Editing a minibinder against a Phenylobacterium DUF2188 protein

The target was a DUF2188 domain-containing protein from Phenylobacterium, or possibly one domain of it.

Target sequence: MPREFQISVSPVEGGWSVRCDGAVQPLMFLSGARAEDQARALARRLSLYGDIARVLVHDRTSRLVGATCYFGAREPLHAVA

Starting binder sequence: SAEKMMKKMKKELSPSEQKMLENLEKLYKKMEKEGDKEAEKEMEKMLKNMKSPTVKLIFLLFFLPN

Backbone model:
Amino acid sequence: MPREFQISVSPVEGGWSVRCDGAVQPLMFLSGARAEDQARALARRLSLYGDIARVLVHDRTSRLVGATCYFGAREPLHAVA
Amino acid sequence: SAEKMMKKMKKELSPSEQKMLENLEKLYKKMEKEGDKEAEKEMEKMLKNMKSPTVKLIFLLFFLPN
């Protein structure tokens, strides 16, 4: 059965974090743009190998500004918070 | 710095998870260096059936290109 992964891109002191369900620690990036690119690339790859992945992107004030859900070969679904 | 993140995440793996990752790494190297289509199919099968989300995440994030 497919697993659903949530991947959150959030600001932290000194940079940005990418936190993913199932990972013991977040991934850290200096650039928010790079953090978002890596989160989306991971989500896309998870969806290609049989899972559902949801990317949540937050702005510098930690407010949710977007959510994208990846379903394998389907076009991802975008939502604005 | 990516190598540091990968080492940190690998330290948290159970022994069985470490073996899973090692097997994926071996298949990836055979696919990459030898063009081994059988290794590629086996790697895809392992990823699709991977029980450990942590191993899957480490492999997809650090070993496969975008």
């Amino acid at each position: 059965m497919p697993r659903e992964f949530q991947i959150s891109v959030s600001p932290v002191e000194g940079g940005w974090s990418v936190r993913c369900d199932g990972a013991v620690q977040p991934l850290m990036f200096l650039s928010g743009a790079r953090a978002e690119d890596q989160a989306r690339a991971l989500a896309r790859r998870l969806s290609l190998y049989g899972d559902i992945a949801r990317v949540l992107v937050h702005d510098r004030t930690s407010r949710l500004v977007g959510a994208t859900c990846y379903f394998g070969a389907r076009e991802p679904l975008h939502a604005v918070a | 710095s990516a190598e540091k993140m990968m080492k940190k995440m690998k330290k948290e793996l159970s022994p069985s998870e470490q073996k899973m990752l090692e097997n994926l790494e071996k298949l990836y190297k055979k696919m990459e260096k030898e063009g081994d289509k059988e290794a590629e199919k086996e790697m895809e099968k392992m990823l699709k059936n991977m029980k450990s989300p942590t191993v899957k995440l480490i492999f997809l994030l650090f070993f496969l290109p975008n």

All structures here were modeled, and every outcome is a prediction drawn from those models rather than a measurement.

The first candidate combined M5Q in the binder's first helix with K48L in its third. Neither old residue had assignable contacts, because the starting design could not be placed reliably on the target. The pair ranked higher and was carried forward. Gln5 lay against target Leu27 and hydrogen-bonded to the backbone of target Met28, while Leu48 rested on target Tyr49. An amide pairing with a strand backbone may have helped position the binder, though this comparison could not separate the edits.

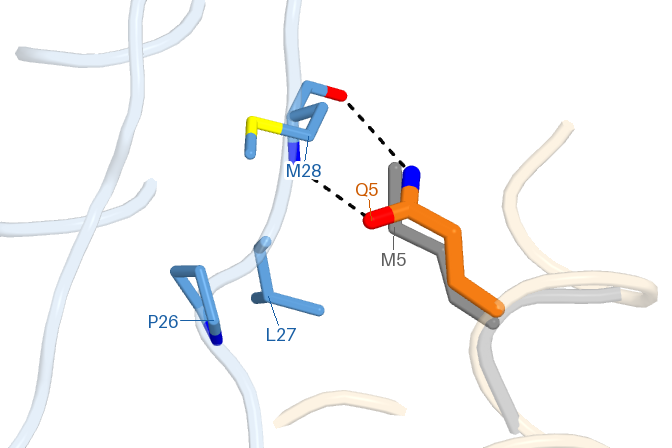
M5Q near target Pro26, Leu27 and Met28, with the old side chain in gray, the new one in orange and target residues in blue. Only one of the repeated predictions is pictured each time, with dashes for its possible hydrogen bonds; a bond that most other predictions lack is treated as absent in the text.

N66D changed the binder's C-terminal asparagine, which hydrogen-bonded to target Arg45. Predicted binding was essentially unchanged, and Asn66 stayed. The aspartate only grazed target Gln38, Ala41 and Arg45, and binder Leu64 lost contact with target Tyr49. Placing an acid near the arginine did not produce a salt bridge.

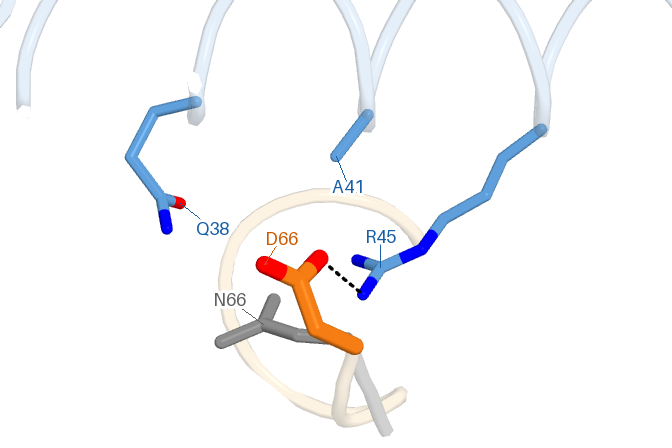
N66D beside target Gln38, Ala41 and Arg45.

In the fourth helix, L57I replaced a leucine that nestled among target Phe5, Cys20, Gly22, Leu42 and Leu46. This candidate scored above the best design so far and took its place. Ile57 touched the same residues except Leu46. Since it gained no partners, its branched shape may simply have fitted this hydrophobic patch better.

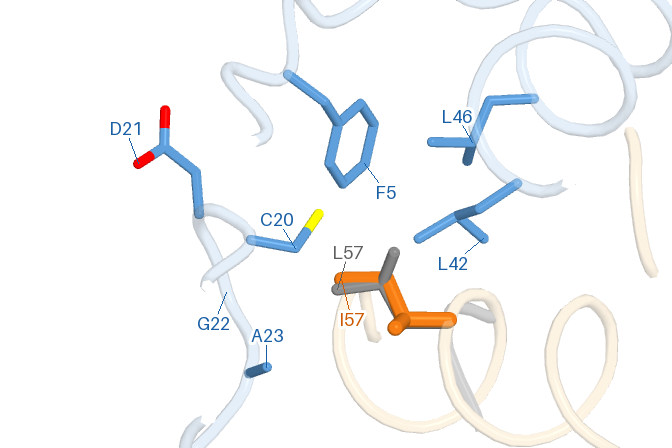
L57I among target Phe5, Cys20, Gly22, Leu42 and Leu46.

K51E reversed the charge of a binder loop residue whose backbone hydrogen-bonded to target Arg3. It ranked about level and was not kept. Glu51 made the same bond, and a contact formed through the main chain probably depended little on the side chain.

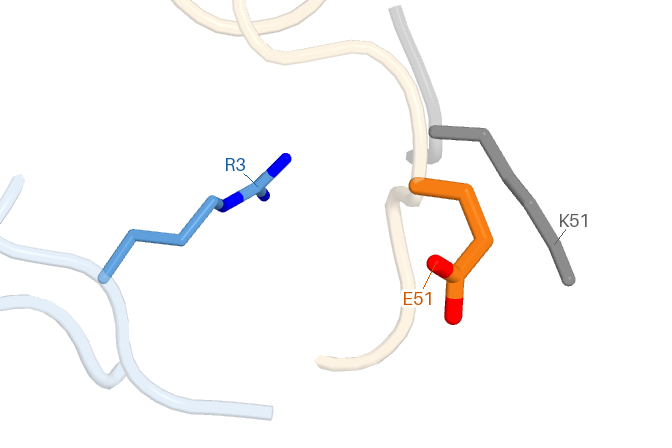
K51E next to target Arg3.

K56R altered a fourth-helix lysine that lay against target Leu46, hydrogen-bonded to the backbone of target Tyr49 and formed a salt bridge with target Asp51, all close to the target's positively charged Arg3. Predicted binding was sharply reduced, so Lys56 remained. With arginine, the binder no longer had a reliable placement. Although the charge was conserved, the broader guanidinium group may not have fitted where lysine's compact amine served two partners.

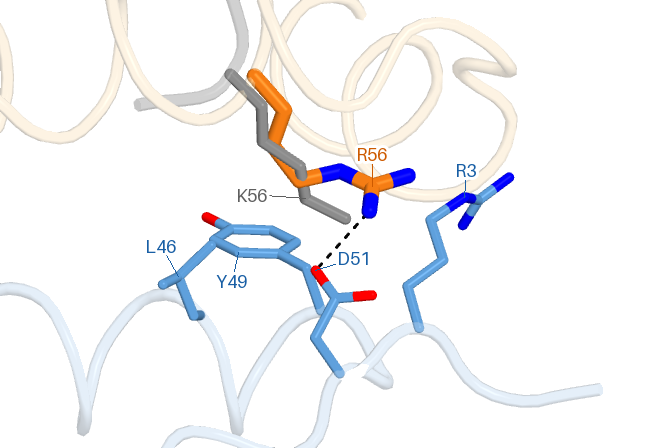
K56R with target Arg3, Leu46, Tyr49 and Asp51.

The next candidate carried K8S and E12K in the first helix, L61A in the fourth and L64M in the tail. Lys8 had skimmed target Gln25, Glu12 had touched target Val24, and Leu61 had leaned on target Leu27 and Leu42. Leu64 had contacted target Arg45 and Tyr49, bonding to the arginine through its backbone. The combination outperformed the best design so far in silico, and all four edits were adopted. Ser8 and Lys12 both hydrogen-bonded to target Gln25, with Lys12 still against Val24. Ala61 made only light contact, and Met64 kept the leucine's interactions. The new bonds could explain the gain, but no single edit could be credited.

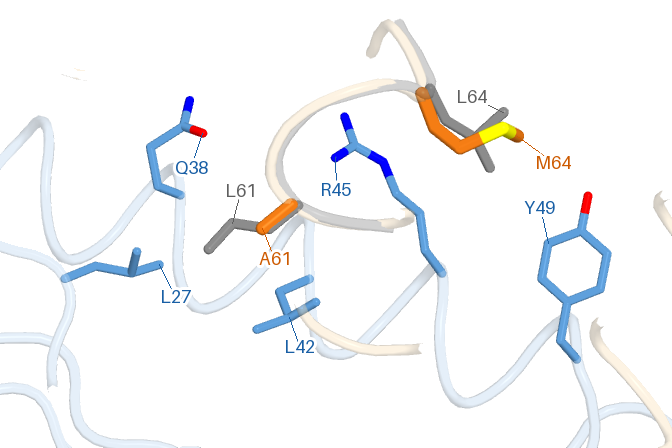
L61A and L64M near target Leu27, Gln38, Leu42, Arg45 and Tyr49.

F63V shrank a fourth-helix residue that had no lasting contact with the target. The edit was expected neither to help nor to hurt, and was left out. Val63 also stayed clear of the target, which likely explained the tolerance.

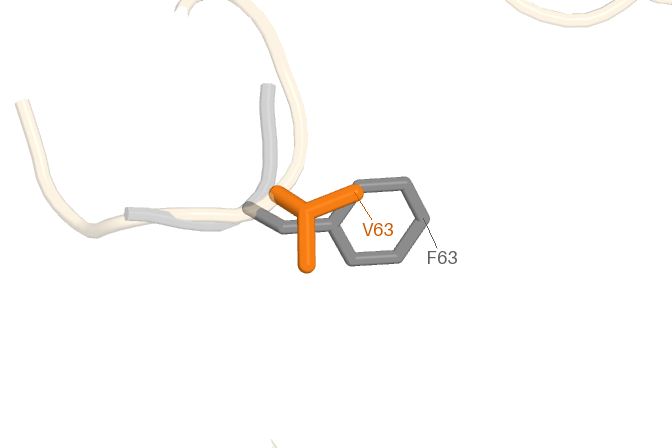
F63V, with no target residue close enough to draw.

M31A trimmed a second-helix methionine that likewise had no consistent partner on the target. The ranking hardly moved, and Met31 was retained. Alanine found no partner either, as expected for a position outside the interface.

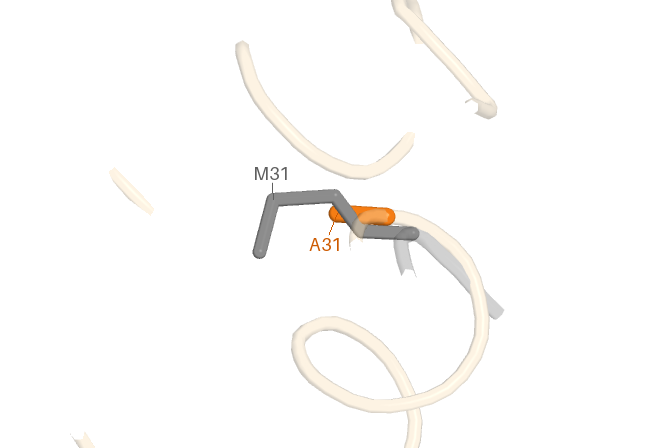
M31A, with no target residue within drawing range.

L48K restored the starting lysine where the binder's leucine rested on target Tyr49. It scored about the same, and the leucine stayed. Lysine also lay against the tyrosine, presumably using the hydrocarbon part of its side chain. This suggested that M5Q had mattered more in the first candidate, although the rest of the binder had changed since then.

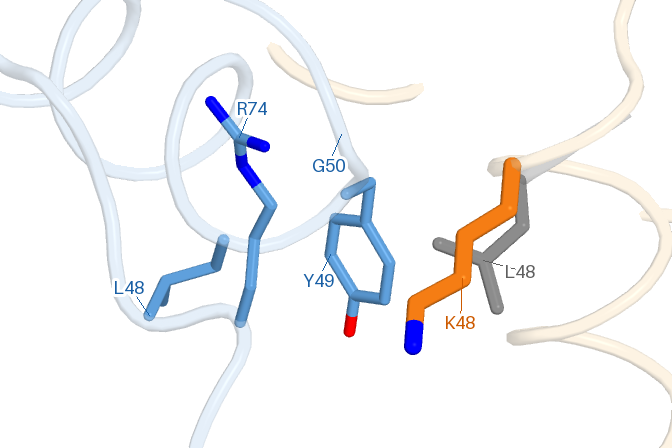
Binder edit L48K near the target's Leu48, Tyr49, Gly50 and Arg74.

Near the start of the first helix, A2M replaced an alanine that did not consistently reach the target. Predicted binding was improved, and the edit was carried forward. Met2 settled against target Phe29. Its long, flexible side chain probably extended the interface to an aromatic ring beyond alanine's reach.

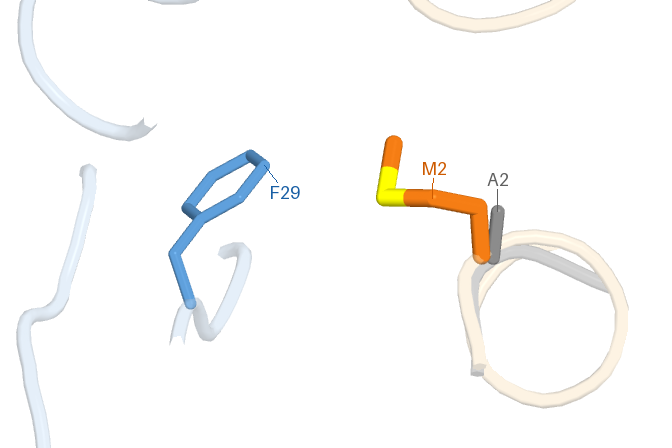
A2M beside target Phe29.

Q5F removed the binder glutamine that now lay against target Met28 and hydrogen-bonded to its backbone. The candidate ranked far lower and was dropped. Phe5 sat on target Gln25, Pro26 and Leu27 instead, while binder Met2 left target Phe29 and binder Lys12 lost its bond to Gln25. The ring could not replace the amide's hydrogen bond, and the losses on either side suggested that it had disturbed the seating of the helix.

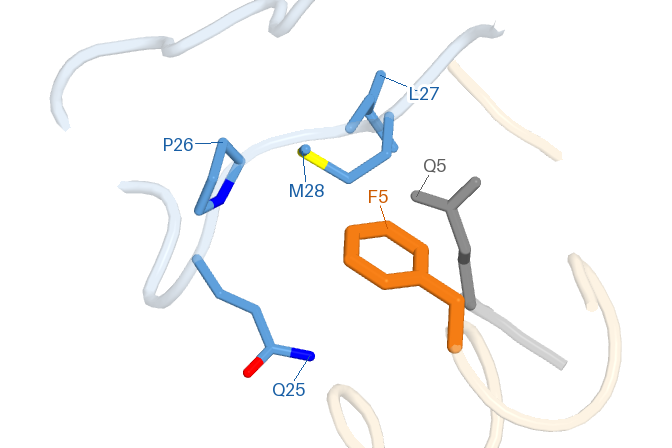
Q5F along target Gln25, Pro26, Leu27 and Met28.

F62L and P65A were tried together. Phe62, in the fourth helix, had rested on target Leu27, and Pro65, in the tail, had brushed target Ala41 and Arg45. The pair underperformed in silico and was discarded. Leu62 scarcely reached Leu27, and Ala65 only skimmed target Gln38 and Arg45, although binder Met9 and Ala61 gained contacts with target Leu27 and Leu42, respectively. Losing the ring, loosening the tail or both may have been responsible.

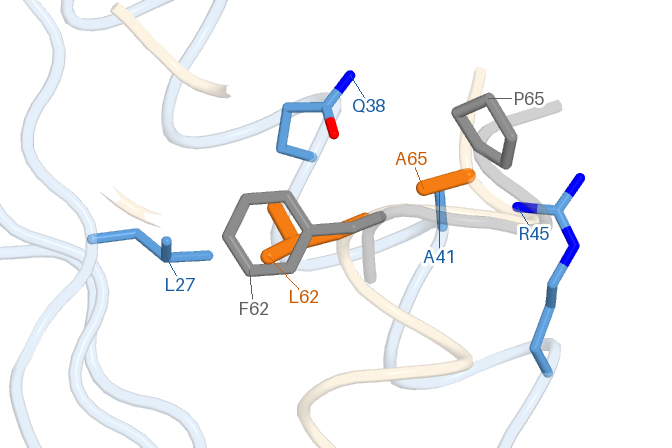
F62L and P65A near target Leu27, Gln38, Ala41 and Arg45.

Another pair joined P53I with P65N. Pro53 sat at the start of the fourth helix against target Arg3 and Phe5, while Pro65 lightly touched target Ala41 and Arg45. This candidate scored below the best design so far, and both prolines stayed. Ile53 contacted target Phe5, Cys20 and Gly22, while binder Ile57 gave up Phe5 and Gly22 and picked up Leu42. Binder Thr54 traded its bond to target Gly22 for contact with Val24, and Asn65 merely grazed target Arg45. The two isoleucines may have competed for one patch, but a cost from losing Pro65 could not be excluded.

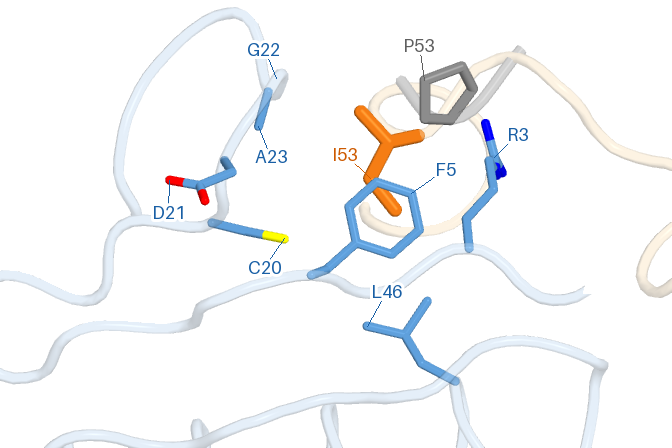
P53I among target Arg3, Phe5, Cys20 and Gly22.

S8Q lengthened the first-helix residue that hydrogen-bonded to target Gln25. Predicted binding held about steady, so Ser8 was kept. Glutamine bonded to the same partner, suggesting that either polar side chain could do the job.

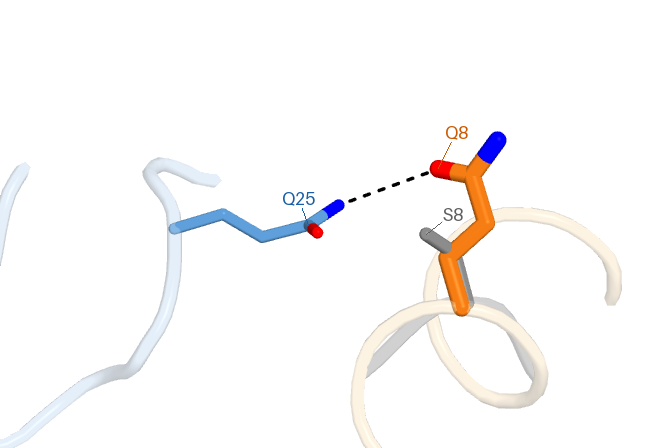
S8Q next to target Gln25.

T54F replaced a fourth-helix threonine that hydrogen-bonded to the backbone of target Gly22. It ranked roughly even and was not adopted. Phe54 lay over target Gly22 and Val24, and binder Ile57 exchanged contact with Gly22 for target Leu46. Either the new packing offset the lost bond, or the bond had contributed little.

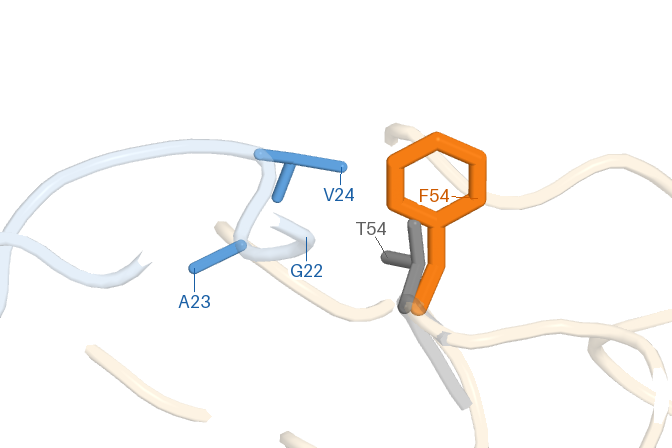
T54F beside target Gly22, Ala23 and Val24.

K12E was paired with A61G. Binder Lys12 had touched target Val24 and hydrogen-bonded to Gln25, while binder Ala61 had faint contacts with target Leu27, Gln38 and Leu42. Together the edits were expected to hurt binding, and neither was kept. Glu12 retained Val24 but lost the Gln25 bond, and the backbone of Gly61 bonded to target Gln38. Binder Met9 also came away from target Val24, and binder Lys56 stopped packing against target Tyr49. The missing bond and glycine's tendency to weaken helices were both plausible causes.

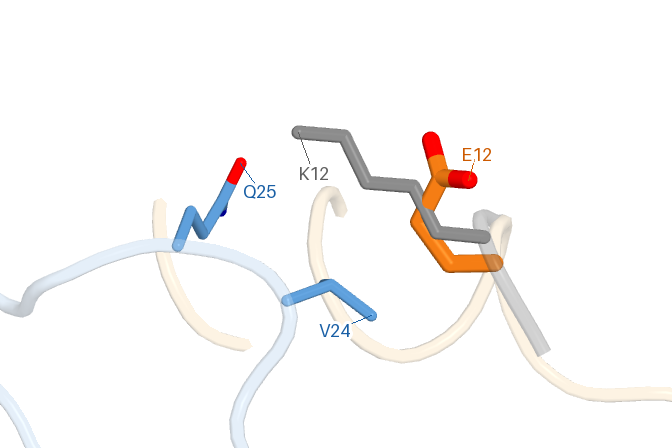
K12E with target Val24 and Gln25.

L48M exchanged the third-helix leucine lying on target Tyr49 for methionine. The two designs performed alike in silico, and the leucine remained. Met48 touched target Gly50 as well as Tyr49. Leucine, lysine and methionine all seemed to offer the tyrosine enough hydrocarbon surface.

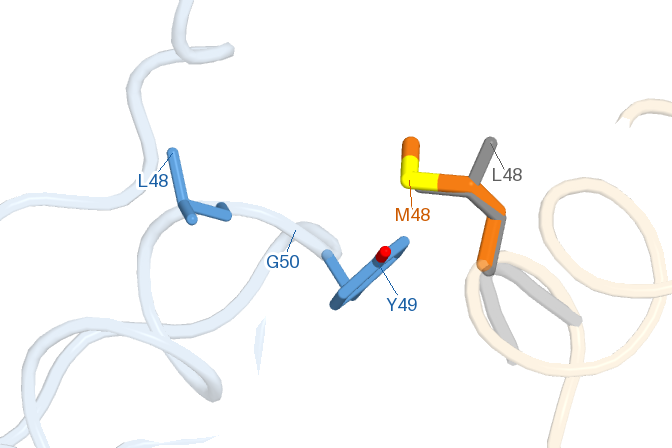
Binder edit L48M near the target's Leu48, Tyr49 and Gly50.

T54A returned to the binder threonine that hydrogen-bonded to the backbone of target Gly22. The candidate ranked higher and became the best design so far. Ala54 only brushed target Gly22 and Val24, while binder Met9 gained contact with target Leu27. The local contacts did not explain the gain. The bond was apparently dispensable, and a small, helix-favoring residue may have let neighboring side chains settle better.

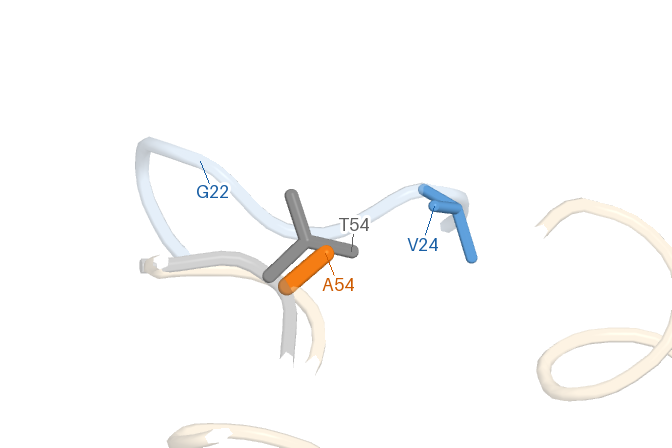
T54A beside target Gly22 and Val24.

S8E, L48K, M50E and M64F came in one candidate. Ser8 had hydrogen-bonded to target Gln25 and binder Leu48 had rested on target Tyr49, while the backbones of loop residues Met50 and Met64 had bonded to target Arg3 and Arg45, respectively. Predicted binding was reduced, and the set was rejected. Glu8 and Lys48 preserved the old contacts, and Phe64 kept its backbone bond while lying against target Arg45 and Leu77. Glu50, however, had no lasting contact, and binder Lys56 lost its bond to the backbone of target Tyr49. Disruption around binder position 50 was a reasonable suspect, though M50E was never tested alone.

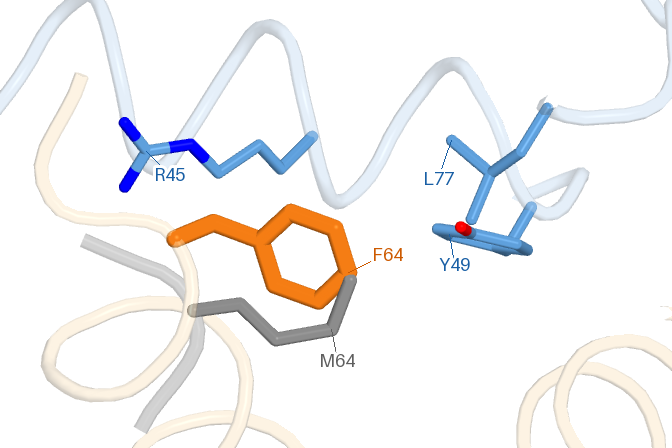
M64F near target Arg45, Tyr49 and Leu77.

The best design overall was the T54A candidate, which also carried A2M, M5Q, K8S, E12K, K48L, L57I, L61A and L64M. It ranked far above the starting design and had a confidently modeled interface.

Final binder sequence: SMEKQMKSMKKKLSPSEQKMLENLEKLYKKMEKEGDKEAEKEMEKMLLNMKSPAVKIIFLAFFMPN

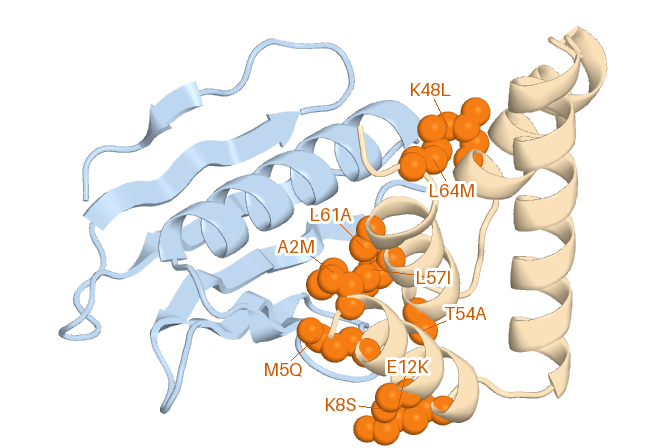
The final complex, with the target in pale blue, the binder in pale orange and side chains that differ from the start as orange spheres.

Along the target's stretch from Val24 to Phe29, the predictions favored a helix that mixed packing with hydrogen bonds. On the binder, this meant a long hydrophobic side chain at position 2 for target Phe29, glutamine at 5 for the backbone of target Met28, and polar groups at 8 and 12 for target Gln25. Binder Met9 and Phe62 covered target Leu27.

In the binder's fourth helix, the predictions favored alanine at 54, lysine at 56 for target Asp51 and Tyr49, and isoleucine at 57 for the patch around target Phe5 and Cys20. Binder Glu44, Leu47, Leu48 and Leu60 surrounded target Tyr49, though only position 48 was varied, and it accepted several long side chains. Binder backbone groups held target Arg3 from positions 50 and 51, Arg45 from 60, 64 and 65, and Arg44 from 66. Adding acids at 51 or 66 brought no predicted benefit.

The clearest things to avoid in the binder were phenylalanine at 5 and arginine at 56. Combinations that replaced Pro53, Phe62 or Pro65, or that introduced Glu12, Glu50 or Gly61, were also disfavored, although the share of each edit remained unresolved.